Client: The target is a DUF2922 domain-containing protein from Selenomonas: MKTTLKMILTLENGKTTTLSLAEPREDLTNAEVTEALDEIISKKAISAGGSPAAAIKRIYVQDVDDKALA

The starting nanobody is: EVQLVESGGGLVQPGGSLRLSCAASGRTFIHYDMAWYRQAPGKGRELVAGITYSGSTEYADSVKGRFTISRDNAKNTLYLQMNSLRPEDTAVYYCAARNFILVPIGGFAESYFDYWGQGTLVTVSS

Predicted complex (target, then binder):
């Protein structure tokens, strides 16, 4: 199983960008990720296509399992 | 926002030990990758040890086996246990932090860190 933290951010121009972090800490909470992203947004530390991230749209953990065919 | 304050520096004889502490103010300490850097007189600042928000560690070759980085997330404190100290370990030691989401290519390079303490002096002399 592969686990990825996904963070969808709304840019100032209204479009979105997705940040991913592989194998997040197992006890990571929404509040912890939100605080980290709020710092990034306030400092305009991430941009996509020249537009800074402005808001958090969605935070989730994605689990992917490969199933072998018989 | 995080503020970092180092302590525990001092004068020690070769072969001695010191433990440095870095107190972090802020509720987001557990969201930072942390590192210790040092700067000897007349030299550039160099990585000593790093520890990620999840606990993985990295050490400079010159300190491997002698120094141990650790963190106590409940106390918002980063530590550096320095054993078998040598005169060449004499330097100002700095605590540094970076937001874990901004995971940089290339590990613990100095330019990746946004927050720095004031430094604490360690002198190793007979």
């Amino acid at each position: 199983m592969k686990t990825t933290l996904k963070m969808i951010l709304t840019l100032e121009n209204g479009k979105t960008t997705t940040l991913s972090l592989a194998e997040p800490r197992e006890d990571l909470t929404n509040a912890e990720v939100t605080e980290a992203l709020d710092e990034i947004i306030s400092k305009k530390a991430i941009s996509a296509g020249g537009s800074p991230a402005a808001a958090i749209k969605r935070i989730y953990v994605q689990d992917v399992d490969d199933k072998a065919l018989a | 926002e995080v503020q970092l304050v180092e302590s525990g520096g001092g004068l020690v004889q070769p072969g001695g030990s010191l433990r440095l502490s870095c107190a972090a103010s802020g509720r987001t300490f557990i969201h930072y990758d942390m590192a210790w850097y040092r700067q000897a007189p007349g030299k550039g600042r160099e990585l000593v040890a790093g520890i990620t928000y999840s606990g993985s560690t990295e050490y400079a070759d010159s300190v491997k086996g002698r120094f141990t980085i650790s963190r106590d997330n409940a106390k918002n404190t980063l530590y550096l246990q320095m054993n078998s100290l040598r005169p060449e370990d004499t330097a100002v030691y700095y605590c540094a932090a970076r937001n874990f989401i901004l995971v940089p290519i290339g590990g613990f390079a100095e330019s990746y860190f946004d927050y720095w303490g004031q430094g604490t002096l360690v002198t190793v002399s007979s």

Consultant: All structures and binding effects here are computed rather than measured, so they may be mistaken.

Client: Numbering each chain sequentially, what does H31I do in the binder's CDR1?

Consultant: It ranks far better and becomes the baseline. Histidine touches the target's A36, while isoleucine lies against both E35 and A36, probably fitting this helix surface better. The binder's T28 also gains hydrogen bonds to E35, and its L102 reaches target A45.

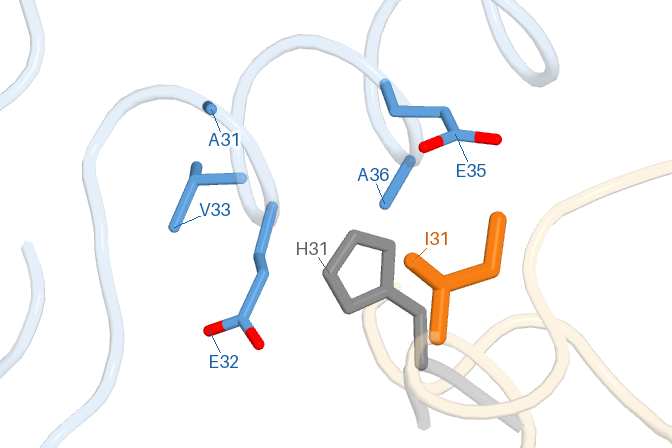
H31I beside target E32, E35 and A36, with the old side chain gray, the new one orange and target residues blue. In every panel, a dashed line is a polar contact in that particular model; the text follows the consensus of the predictions, so the two can differ.

Client: What about N99F+F100V in CDR3?

Consultant: Predicted affinity decreases sharply. In the baseline, N99 hydrogen-bonds to the target's E39 and A36 backbone, and F100 rests against target L21, L28 and A36. The mutant cannot be placed reliably, so its contacts are unknown, and neither edit can be blamed alone.

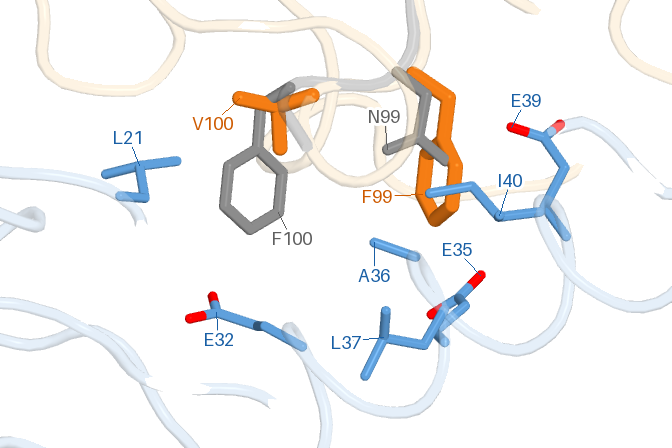
N99F+F100V laid onto the baseline pose, near target L21, A36, E39 and I40.

Client: And Y32N in CDR1?

Consultant: A large predicted loss. Tyrosine leans on the target's E39 and hydrogen-bonds to it. Asparagine may be too short to do the same, though there is no dependable pose to show this.

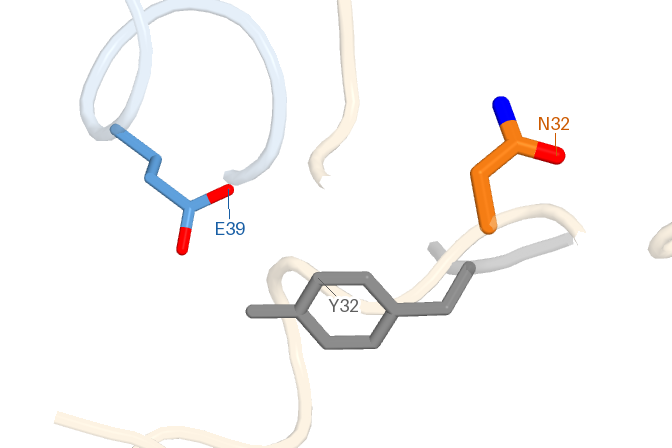
Y32N laid onto the baseline pose, beside target E39.

Client: How does I30R+I101L fare, in CDR1 and CDR3?

Consultant: It ranks better, and both edits join the baseline. Where I30 simply touches the target's E32, arginine forms salt bridges with D27 and E32, plus a backbone hydrogen bond to target R25 despite their like charges. L101 keeps isoleucine's hydrophobic contacts with target M7, A36, L37 and I40. Elsewhere, binder Y53 gains contacts and binder D114 loses its salt bridge to target K43. The new charge pairing plausibly helps, but neither edit is tested alone.

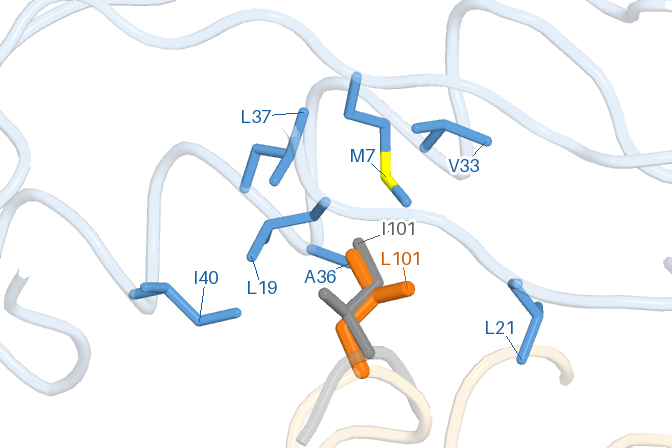
I101L among target M7, A36, L37 and I40.

Client: What happens with Y115F in CDR3?

Consultant: Predicted affinity is about unchanged, so the baseline stays. Removing the hydroxyl removes hydrogen bonds to the target's E39 and K43, while the ring still meets E39. Those bonds may add little, or a new salt bridge from binder R27 to target E35 may compensate.

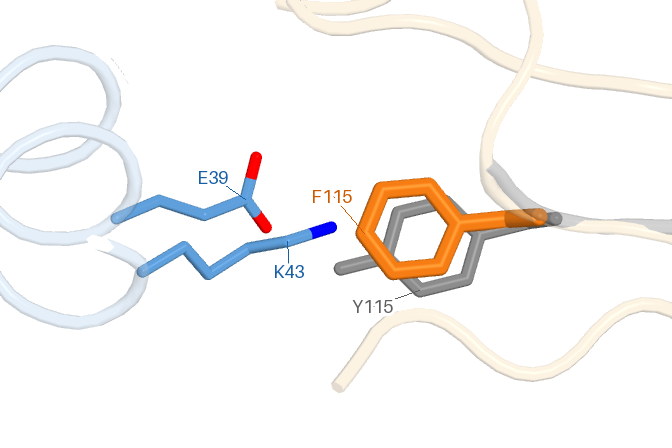
Y115F beside target E39 and K43.

Client: And I31H+L101K, in CDR1 and CDR3?

Consultant: This mutant ranks far worse. It has no trustworthy pose, so any explanation is inference. It undoes the favorable isoleucine at 31 and puts a charge where leucine sits among the target's nonpolar M7, A36, L37 and I40. Either could be costly.

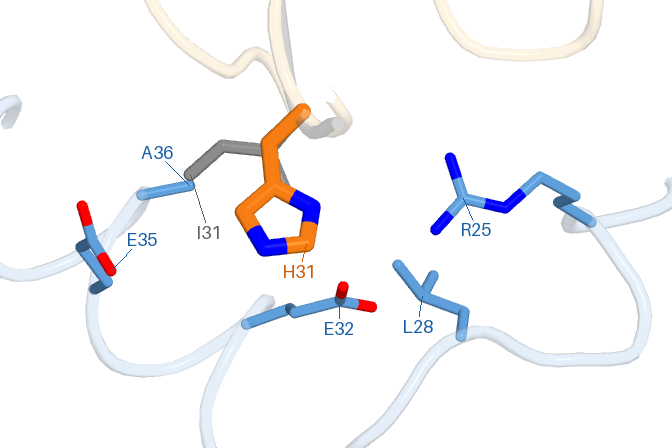
I31H laid onto the baseline pose, near target E32, E35 and A36.

Client: What does Y53F do in CDR2?

Consultant: It brings a large predicted loss. Tyrosine contacts the target's L21 and R25, with hydrogen bonds to R25. Phenylalanine keeps the packing and adds target L28, but the bonds disappear, suggesting that the hydroxyl helps anchor CDR2 to this target loop.

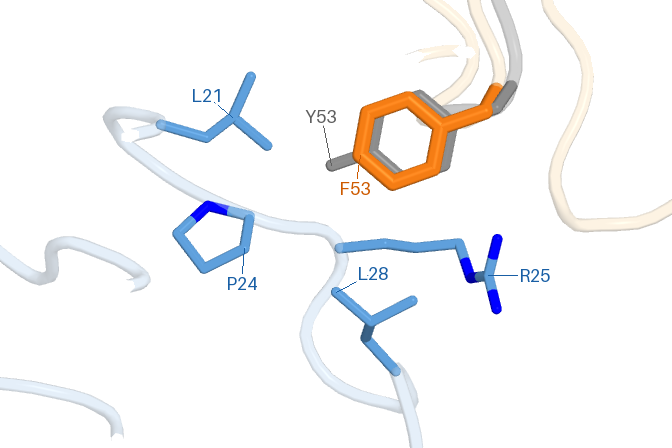
Y53F with target L21, P24, R25 and L28.

Client: How about N99S in CDR3?

Consultant: Predicted affinity decreases. Asparagine sits against the target's A36 and I40 and hydrogen-bonds to E39 and the A36 backbone. Serine only grazes these residues, apparently too short to bridge them. The binder also loses R27's salt bridge to target E39 and L102's contact with target I46.

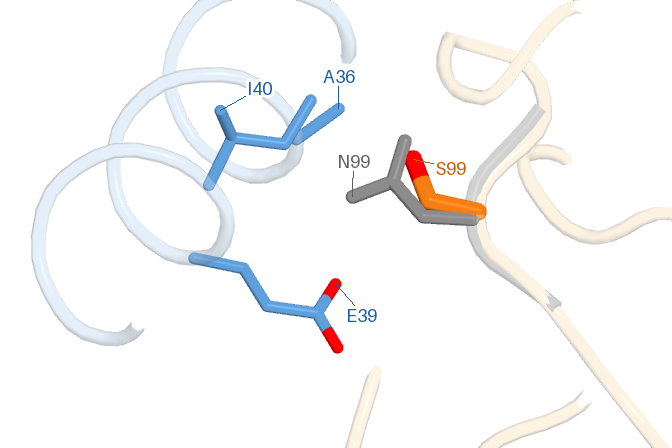
N99S beside target A36, E39 and I40.

Client: And F100L, next door?

Consultant: It ranks worse. The phenylalanine ring spans the target's L21, L28 and A36, whereas leucine merely brushes L21. This patch seems to need the ring's reach as well as its hydrophobicity.

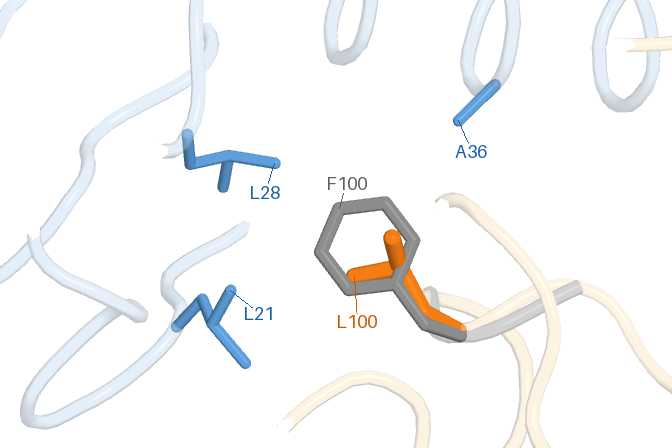
F100L with target L21, L28 and A36.

Client: What comes of I31R+E58N, in CDR1 and CDR2?

Consultant: Predicted affinity decreases greatly. Arginine makes a salt bridge with the target's E35 but gives up isoleucine's contact with A36. Binder T28 loses its hydrogen bonds to E35, and binder Y53 loses its backbone bond to target R25. Position 58 has no stable target contact before or after, so I31R is the likelier cause, though it is not isolated.

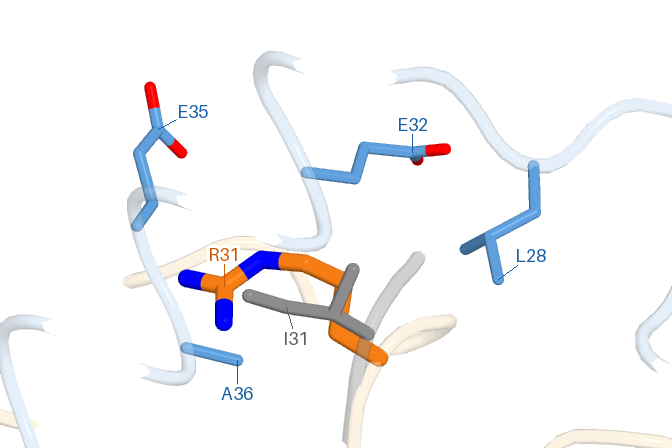
I31R near target L28, E32, E35 and A36.

Client: What about Y115R in CDR3?

Consultant: It ranks about level with the baseline, which keeps tyrosine. Arginine loses the hydrogen bonds to the target's E39 and K43 and brings a like charge near K43. Binder D114 regains its salt bridge with that lysine, perhaps offsetting the cost.

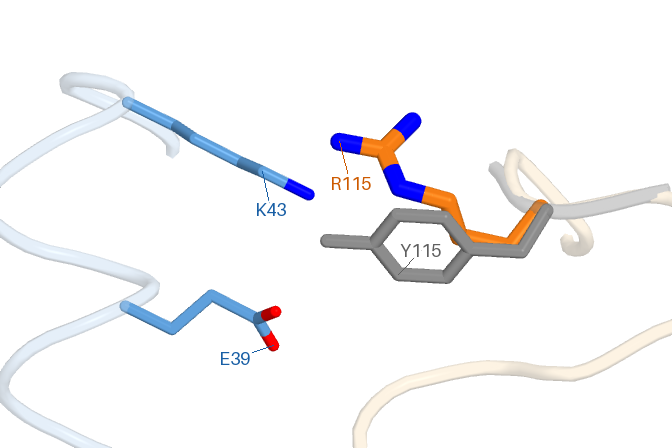
Y115R beside target E39 and K43.

Client: And L102V+Y115W, both in CDR3?

Consultant: That is a predicted loss. Valine keeps leucine's contact with the target's I40 but falls short of I46. Tryptophan hydrogen-bonds to target E39 but loses tyrosine's packing there and its bond to K43. Binder R27's salt bridge to E39 goes too. Since position 115 tolerates other edits, valine is a reasonable suspect, but the bulky tryptophan could also matter.

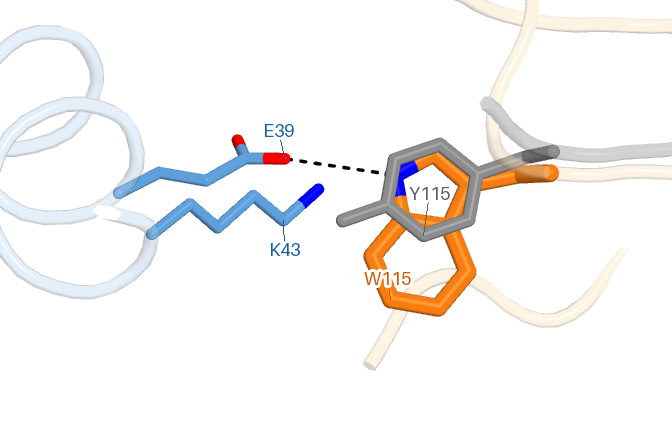
Y115W beside target E39 and K43.

Client: What does I31H do by itself?

Consultant: The mutant ranks far worse. Histidine still touches the target's E32 and E35 but loses A36, and binder T28, R30 and Y53 all lose backbone hydrogen bonds to the target. Isoleucine appears to seat the surrounding loops. This edit alone could therefore account for the result of I31H+L101K, leaving the lysine's effect unknown.

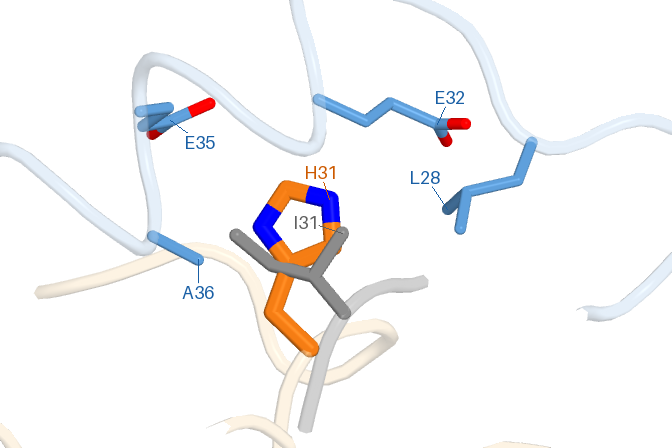
I31H near target L28, E32, E35 and A36.

Client: How does Y53W fare in CDR2?

Consultant: Predicted affinity decreases. Like phenylalanine, tryptophan contacts the target's L21, R25 and L28 without tyrosine's hydrogen bonds to R25. Binder R30 also trades its backbone bond to R25 for a bond to the backbone of target D27. An aromatic ring alone seems insufficient at 53.

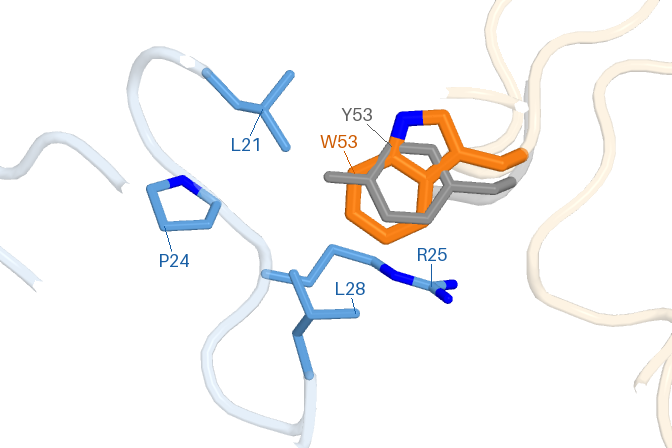
Y53W with target L21, P24, R25 and L28.

Client: And R27Y in CDR1?

Consultant: It ranks worse. Arginine lies along the target's E39 and forms a salt bridge with it, while tyrosine finds no lasting contact. A long, positive side chain probably suits this acidic stretch of helix.

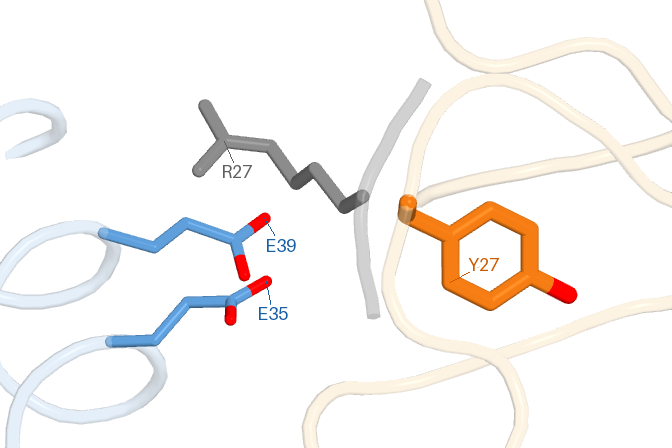
R27Y near target E35 and E39.

Client: What about V103P in CDR3?

Consultant: It gives a predicted gain and enters the baseline. Valine has no consistent contact with the target, whereas proline rests against its I46, although binder L101 loses touch with target I40. The new hydrophobic contact may explain the gain, and proline may also stiffen the loop in a useful shape.

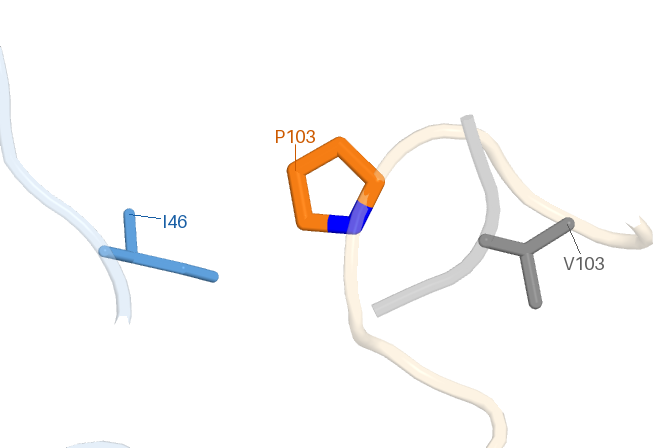
V103P beside target I46, with the old binder laid onto the new pose.

Client: Which design ranks best overall?

Consultant: The one carrying I30R+H31I+I101L+V103P, which ranks far better than the start and has a confidently predicted interface. Its sequence is: EVQLVESGGGLVQPGGSLRLSCAASGRTFRIYDMAWYRQAPGKGRELVAGITYSGSTEYADSVKGRFTISRDNAKNTLYLQMNSLRPEDTAVYYCAARNFLLPPIGGFAESYFDYWGQGTLVTVSS

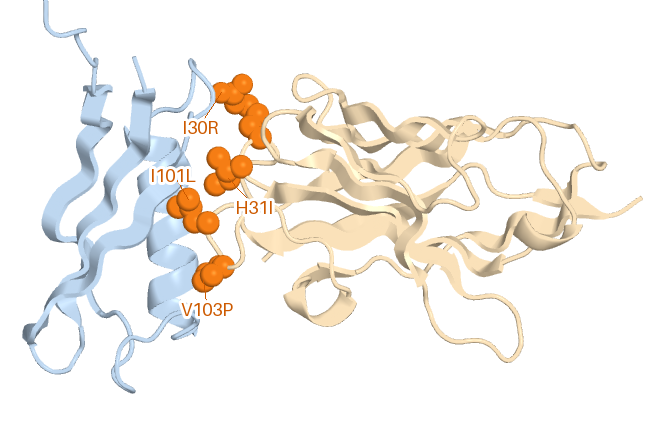
The whole final complex, with the target pale blue, the binder pale orange and side chains that differ from the start as orange spheres.

Client: So what does this target want from a binder?

Consultant: The predictions favor close hydrophobic packing around the target's A36, bordered by well-placed polar groups. On the binder, that means isoleucine at 31, phenylalanine at 100, aliphatic side chains such as leucine at 101 and 102, and proline at 103 to meet target I46.

For hydrogen bonds, they favor binder Y53 against target R25, binder T28 against target E35, and binder Y32 and N99 against target E39. Arginines at binder positions 27 and 30 pair with the target's acidic residues, though the support for R30 comes from a combined edit. Position 115 is more forgiving, accepting phenylalanine or arginine with little predicted change.

The predictions argue against smaller side chains at 32, 99 and 100, rings at 53 that lose tyrosine's hydrogen bonds, and giving up the salt bridge at 27. At 31, they disfavor histidine and probably arginine, whose salt bridge does not appear to repay the lost fit against the target's helix.